A minibinder against 5-oxoprolinase subunit B

A phenylalanine in a glycine-rich loop marked the site on the target, a 5-oxoprolinase subunit B family protein from Micrococcales. The binder was a three-helix design of 66 residues. All structures and shifts in binding described here came from computation, not from experiment.

Target sequence: MVELEVVYDGEDLAEVAGRVGMSVDALIAWHTGTEFTGAFGGFAPGFTYCVPVDPTSALEVPRRDTPRTAVPAGSVALAGEFSAVYPRVSPGGWQLIGRTPARMWDLDREQQGESPALVRPGESCGTEPFGTPPG

Starting binder: MLTKKEQKKLLIEFMERVYEYIKDIYTEEEKKYFIETIEDYKNGDAEKFTIEMILQVEEWYEFYLQ

This is the structural model for those sequences.
């Protein structure tokens, strides 16, 4: 089980909450209260499409109409039924709900005999709030 | 509207085409990750694939490699 520390200060957090019919606090509680599992790796090394272990817990979050040209590394994001962390700065249209200091792809881990990817397909992950921003 | 089998097939084909563009610029570990990911897709249950996965690859390809 991998636990990620997340600051829930994403630019899209309030909009996502509104779209899914939740308060911001309820959306954060949902995300931190949900156990996820890695379904598949993505295009970028360290990007893993995560889904709730209990599929009835899933939210359906639409993509942004216009993708950002540069999503920061560490951005925690939702799109469709997925939660994921952007491992590197990249373009993307996922809704940004927070950020994590975790390094999702880190070759130093391989030198320690571990995978460079922090979260791999088939692994469980959870999130814990860290330094909650002012609303 | 794509069936789940069509979604899986399209995603795999797209990832394989993307590999041809990144194979000379990714590190050996990143290429290993990419190849393993394609193999995981090939072995995966078609019912688990979604259009969102295809759209993500398309965004990265068109913005990142452009």
């Amino acid at each position: 089980m991998v636990e990620l520390e997340v600051v829930y200060d994403g630019e899209d957090l309030a909009e996502v909450a509104g779209r899914v019919g939740m308060s911001v606090d309820a959306l954060i509680a949902w995300h931190t209260g949900t156990e996820f599992t890695g379904a598949f790796g993505g295009f970028a090394p360290g990007f893993t499409y995560c889904v709730p272990v209990d599929p009835t817990s899933a939210l359906e979050v639409p993509r942004r109409d216009t993708p950002r040209t540069a999503v920061p590394a560490g951005s925690v994001a939702l799109a469709g039924e997925f939660s994921a962390v952007y491992p590197r700065v990249s373009p993307g249209g996922w809704q940004l709900i927070g950020r994590t200091p975790a390094r999702m792809w880190d070759l130093d881990r391989e030198q320690q005999g571990e995978s460079p990817a922090l979260v791999r397909p088939g692994e469980s992950c959870g999130t814990e709030p860290f330094g909650t921003p002012p609303g | 509207m794509l069936t789940k089998k069509e979604q899986k097939k399209l995603l795999i084909e797209f990832m394989e085409r993307v590999y041809e563009y990144i194979k000379d610029i990714y590190t050996e570990e990143e290429k290993k990750y990419f190849i393993e990911t394609i193999e995981d897709y090939k072995n995966g249950d078609a019912e688990k694939f979604t259009i969102e996965m295809i759209l993500q690859v398309e965004e990265w390809y068109e913005f990142y490699l452009q």

That phenylalanine, target F43, lay against binder M15, V18, F34 and W60. Binder helix 2 ran along target residues 40 to 47, while helix 3 faced target Y49, R63 and W94. Each candidate was made from, and compared with, the best design so far, called the reference.

Candidate 1. With Y33→W/G44→F/Q56→D, computed binding went up. In helix 2, the larger ring of W33 kept the tyrosine's hydrogen bonds to the backbone of target G42 and A44, lost that to F47, and added packing against target G41, G46, F47 and A117. Loop residue F44 reached target F40, where glycine had made no lasting contact. In helix 3, D56 kept the hydrogen bond to target W94, added one to target Y49 and paired its charge with target R63. The credit could not be divided, and all three substitutions entered the reference.

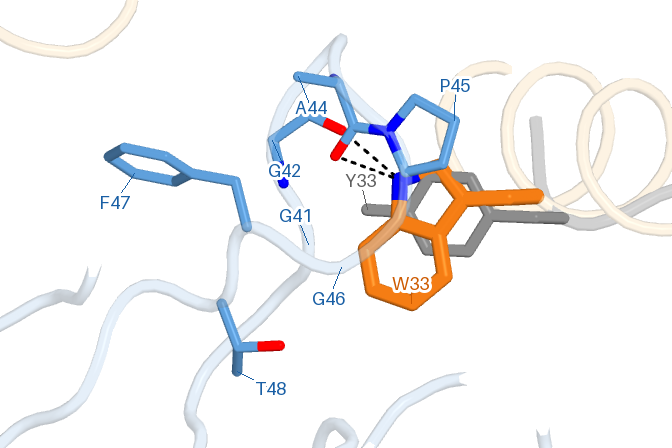
Y33→W beside target G41, G42 and A44 to T48, with the old side chain gray, the new one orange and target residues blue. In every panel, a dashed line is a polar contact in that particular model; the description keeps to bonds found in a majority of the models.

Candidate 2. F34→A/Y41→I lowered computed binding. In helix 2, A34 still touched target F43 but no longer reached P45, and I41 lost both the tyrosine's packing on target F40 and its hydrogen bond to the backbone of target G41. Removing either ring could have caused the decline, and the reference stood.

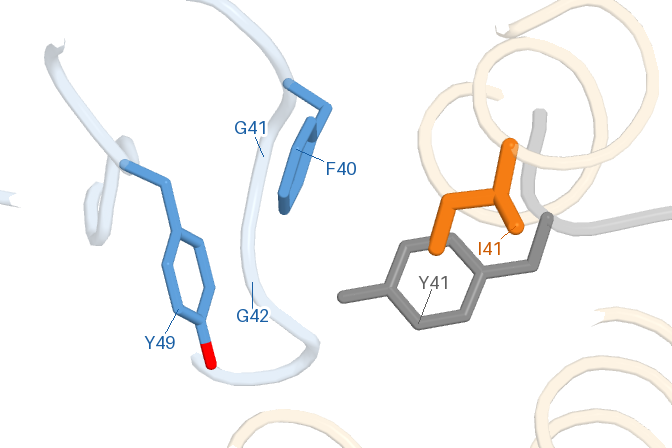
Y41→I with target F40, G41, G42 and Y49.

Candidate 3. D40→R sent computed binding far down. The helix 2 aspartate had no persistent contact, and the arginine only grazed target G41. Binder W33 meanwhile lost its packing on target F47 and A117, so the cost may have been indirect.

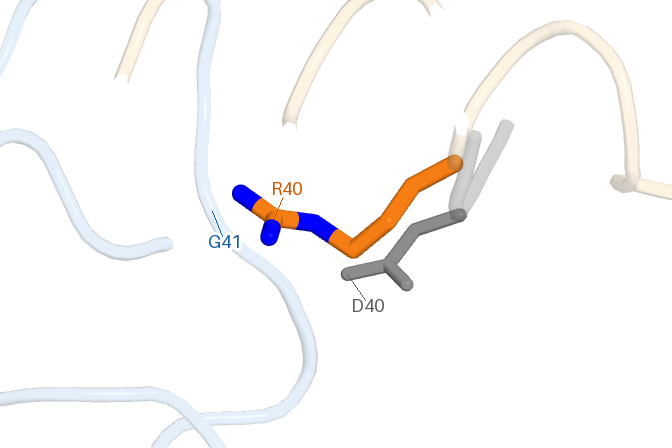
D40→R next to target G41.

Candidate 4. After E29→D/E30→Q, computed binding fell steeply. Both sat early in helix 2. The shorter D29 stopped packing on target E110 yet stayed near its negative charge, while neutral Q30 kept the contacts with target P45 and W105. These modest local changes did not readily explain so large a fall, though binder T37, I38 and W60 also lost contacts on the target's F43 loop.

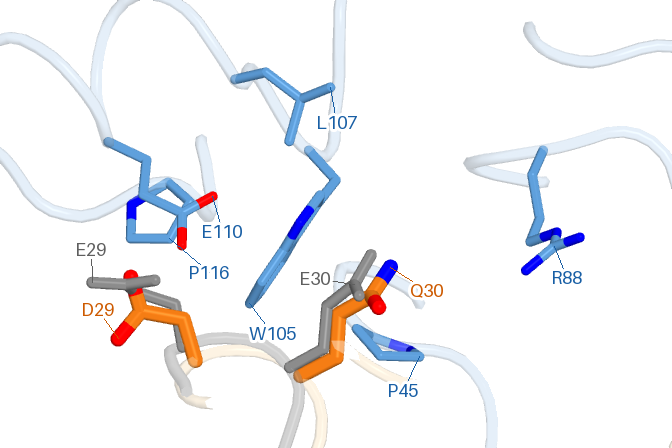
E29→D/E30→Q among target P45, R88, W105, L107, E110 and P116.

Candidate 5. W60→L brought computed binding down. The helix 3 tryptophan had spread across target G42, F43, A44 and F47, whereas leucine reached only F43. A smaller aliphatic side chain apparently could not cover the loop as the broad indole did.

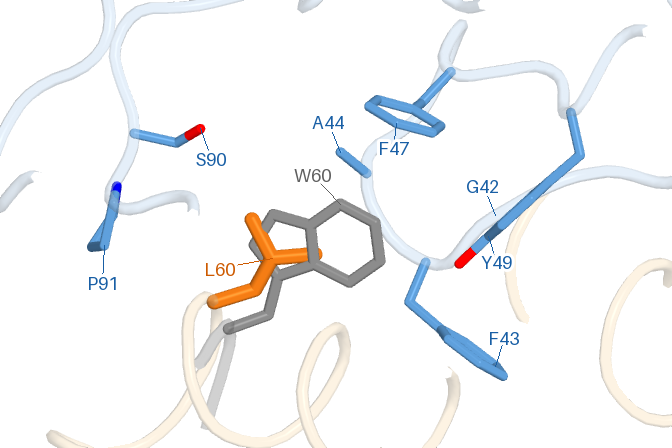
W60→L with target G42, F43, A44, F47 and Y49.

Candidate 6. For K31→R/E52→I, computed binding rose. Position 31 in helix 2 stayed clear of the target with either side chain. In helix 3, E52 had sat near the like charge of target E60; isoleucine removed that pairing, kept the packing on target R63 and A79, and traded target G80 for W94. Relief of repulsion and a more hydrophobic fit were plausible reasons, although E52→I was never tested alone. Both substitutions were carried forward.

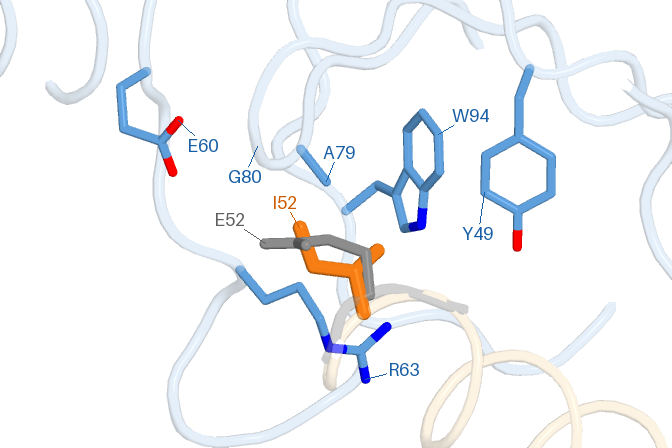
E52→I among target Y49, E60, R63, A79, G80 and W94.

Candidate 7. D40→R, made on the updated reference, moved computed binding down. This time the arginine lay against target F40 and P121, which the aspartate had not engaged, but binder E59 lost its packing on target G92 and its hydrogen bond to the backbone of G93. The gain on helix 2 may have come at the expense of helix 3.

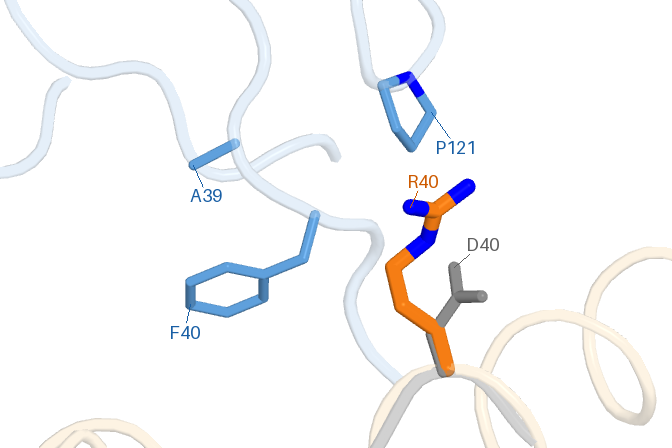
D40→R near target A39, F40 and P121.

Candidate 8. V57→I raised computed binding. The helix 3 valine had touched target F43, yet the isoleucine made no consistent target contact. Elsewhere, binder T37 gained a hydrogen bond to the backbone of target G42, and binder I52 reached target G80. The extra carbon may have adjusted packing within the binder and so seated its helices better. This became the reference.

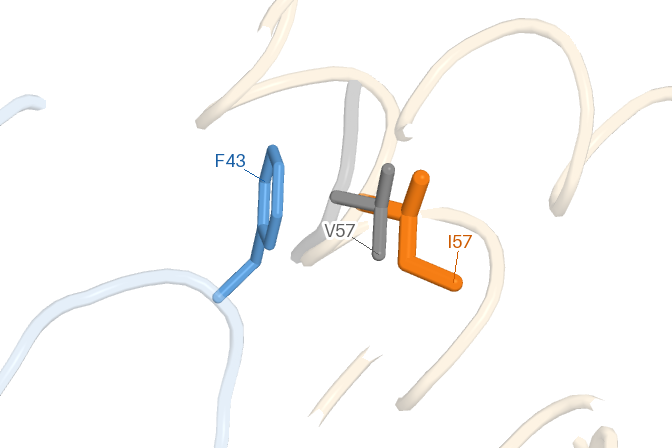
V57→I shown with target F43.

Candidate 9. With V18→L/D40→R, computed binding dropped sharply. L18 in helix 1 rested on target F43 as valine had, and R40 again added contacts with target F40 and P121. The contacts offered no explanation, and although R40 had already been unfavorable alone, this pair could not reveal the leucine's share.

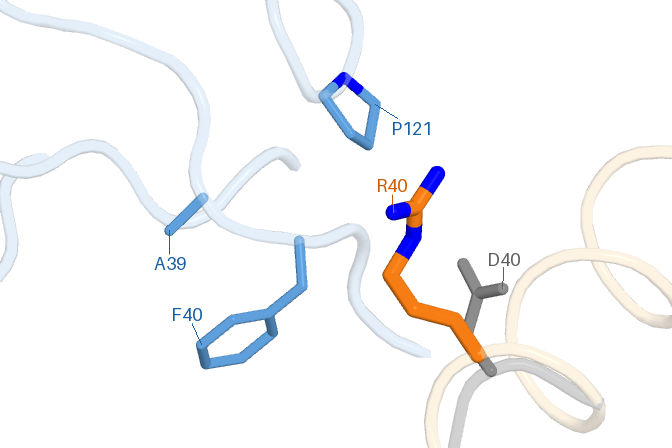
D40→R alongside target A39, F40 and P121.

Candidate 10. T37→S produced a large fall in computed binding. The helix 2 threonine had nestled against target G42 and hydrogen-bonded to its backbone; serine touched G41 instead and lacked that bond. Binder M15 and I38 also came away from target F43. Since serine retains a hydroxyl, the threonine's methyl group probably helped to position it against the loop.

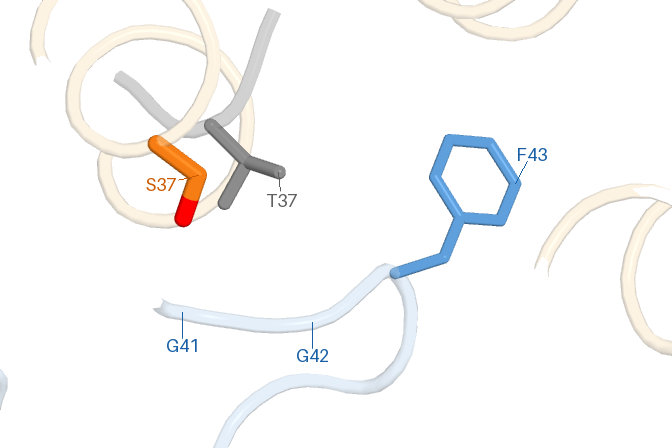
T37→S beside target G41, G42 and F43.

Candidate 11. Y41→I, now alone, took computed binding down by a wide margin. As in candidate 2, isoleucine gave up the packing on target F40 and the hydrogen bond to the G41 backbone, and here binder T37 lost its bond to target G42 as well. The position seemed to need tyrosine's reach, ring and hydroxyl, which a short branched side chain cannot supply.

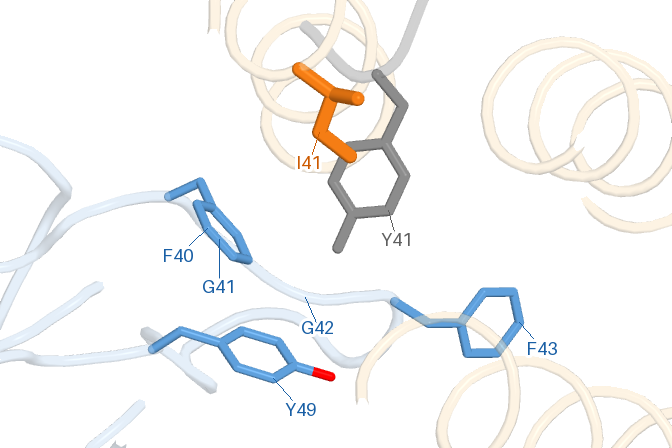
Y41→I with target F40 to F43 and Y49.

Candidate 12. Under D56→N, computed binding went down steeply. Aspartate had formed hydrogen bonds with target Y49 and W94 and a salt bridge with target R63. Asparagine held none of these, and the binder shifted on the target. The two side chains are nearly the same size, which pointed to the charged carboxylate as an anchor for helix 3.

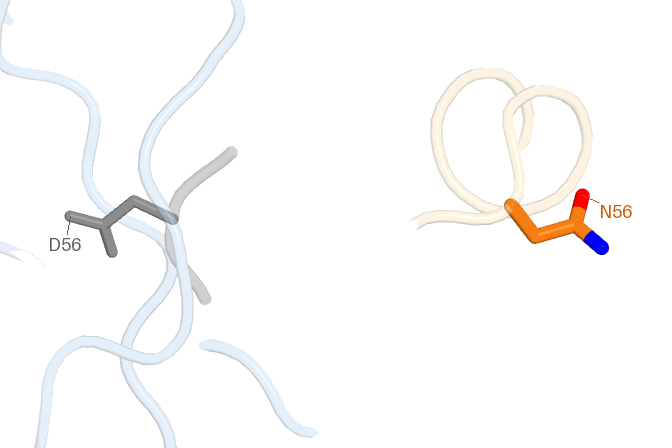
D56→N, with the old binder laid onto the new pose and no target residue near enough to draw.

Candidate 13. T37→S/Y41→I/L55→E left computed binding far below the reference. S37 bonded to the backbone of target G41 instead of G42, and I41 touched target F40 without the tyrosine's hydrogen bond. In helix 3, E55 kept the leucine's packing on target R63 and added a salt bridge. Whatever that bridge was worth, it did not offset two substitutions that had each been costly alone.

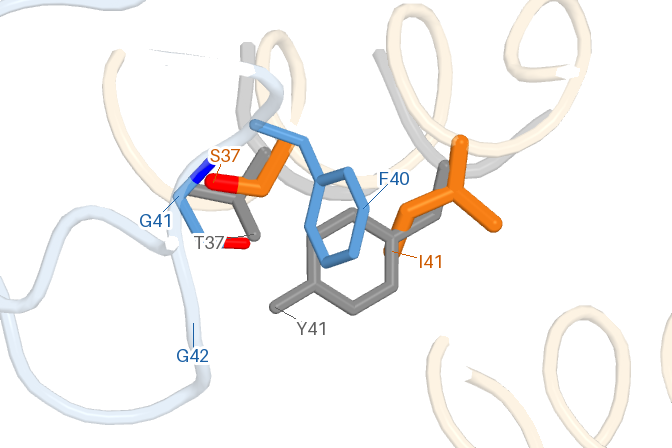
T37→S/Y41→I near target F40, G41 and G42, with the old binder laid onto the new pose.

Candidate 14. When D40→R/W60→L was tried, computed binding sank a long way. R40 merely brushed target F40 and G41, while L60 kept target F43 but surrendered the tryptophan's contacts with G42, A44, F47 and Y49. Binder Y64 also lost its hydrogen bond to the backbone of target F43. Each substitution had been unfavorable separately, and neither rescued the other.

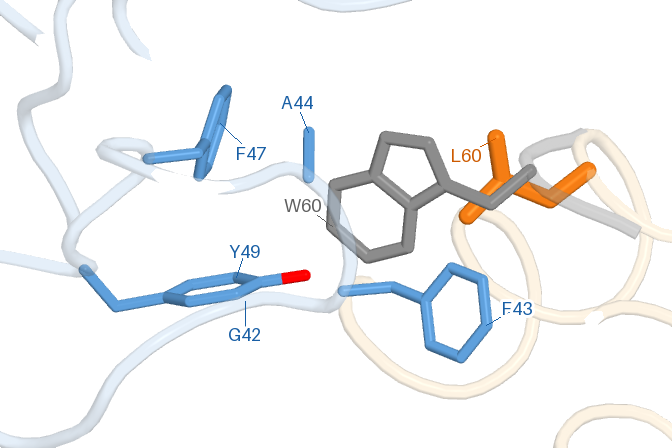
W60→L among target G42, F43, A44, F47 and Y49.

Candidate 15. F44→R/M53→I/E59→R drove computed binding far down. The binder could not be placed reliably, so its new contacts were unknown. In the reference, F44 and M53 had both leaned on target F40, and E59 in helix 3 had formed a salt bridge with target R63. An arginine at 59 might have repelled that partner, but no substitution could be singled out.

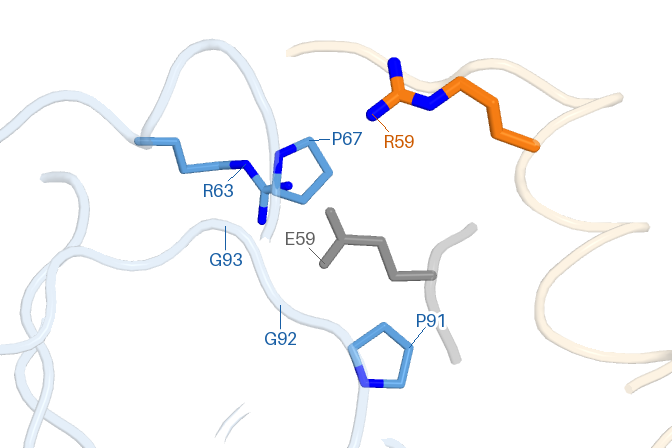
E59→R near target R63, P67 and P91 to G93, with the candidate laid onto the earlier design's pose.

Candidate 16. With V18→L by itself, computed binding fell heavily. Both side chains touched target F43, but with leucine, binder I57 met F43 too, and the gains of candidate 8 vanished: binder T37's bond to target G42 and binder I52's contact with target G80. The bulkier residue may have disturbed how the helices closed around the phenylalanine, although candidate 9 had carried it without those losses.

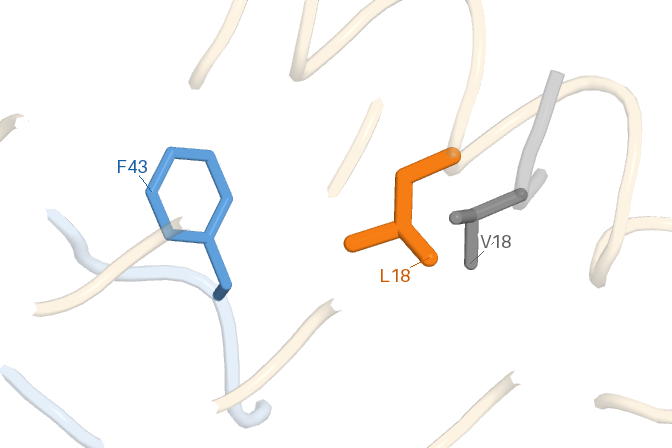
V18→L next to target F43.

Candidate 17. E29→A/T37→S/F63→Y lowered computed binding greatly. A29 escaped the like charge of target E110 but lost its packing there and on P116, keeping only target W105. S37 only skimmed target G41 and G42, without threonine's hydrogen bond. In helix 3, Y63 held target S90 and P91 but lost R88. Given candidate 10, the serine could have sufficed for the fall, leaving the other two unresolved.

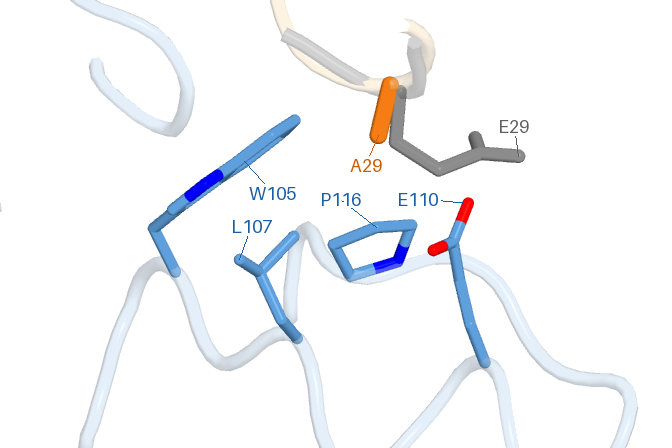
E29→A with target W105, L107, E110 and P116.

The best design was candidate 8, carrying K31→R/Y33→W/G44→F/E52→I/Q56→D/V57→I. Its computed binding was far above that of the starting binder, and its interface was predicted with confidence.

Final binder: MLTKKEQKKLLIEFMERVYEYIKDIYTEEERKWFIETIEDYKNFDAEKFTIIMILDIEEWYEFYLQ

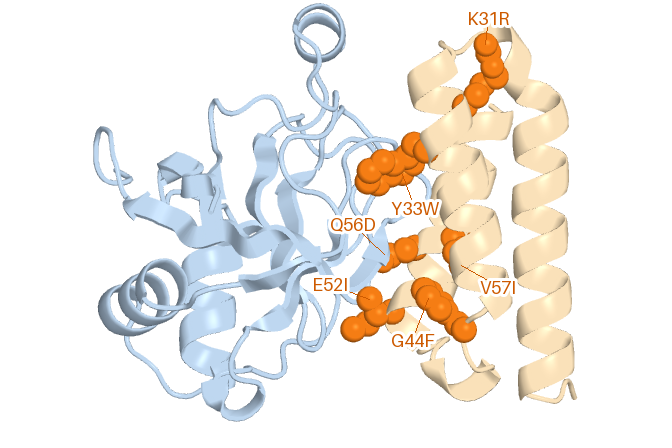
The whole final complex, with the target pale blue, the binder pale orange and side chains that differ from the start as orange spheres.

Overall, the predictions favored a binder that surrounded target F43 with closely fitted hydrophobic side chains and hydrogen-bonded to the neighboring backbone. Single substitutions supported valine at binder position 18, threonine at 37, tyrosine at 41 and a broad tryptophan at 60, with isoleucine at 57 apparently helping indirectly. Binder W33 along the loop and F44 against target F40 fitted this picture, though they were only tested within a group. On helix 3, the predictions favored aspartate at 56, facing target Y49, R63 and W94, and probably a hydrophobic residue in place of an acid at 52, near target E60.

The predictions disfavored arginine at binder position 40, smaller aliphatic residues in place of the rings at 41 and 60, and the combined change of the glutamates at 29 and 30. Even V18→L, T37→S and D56→N sharply reduced computed binding, so at these positions the modelled site called for a close match in shape and charge.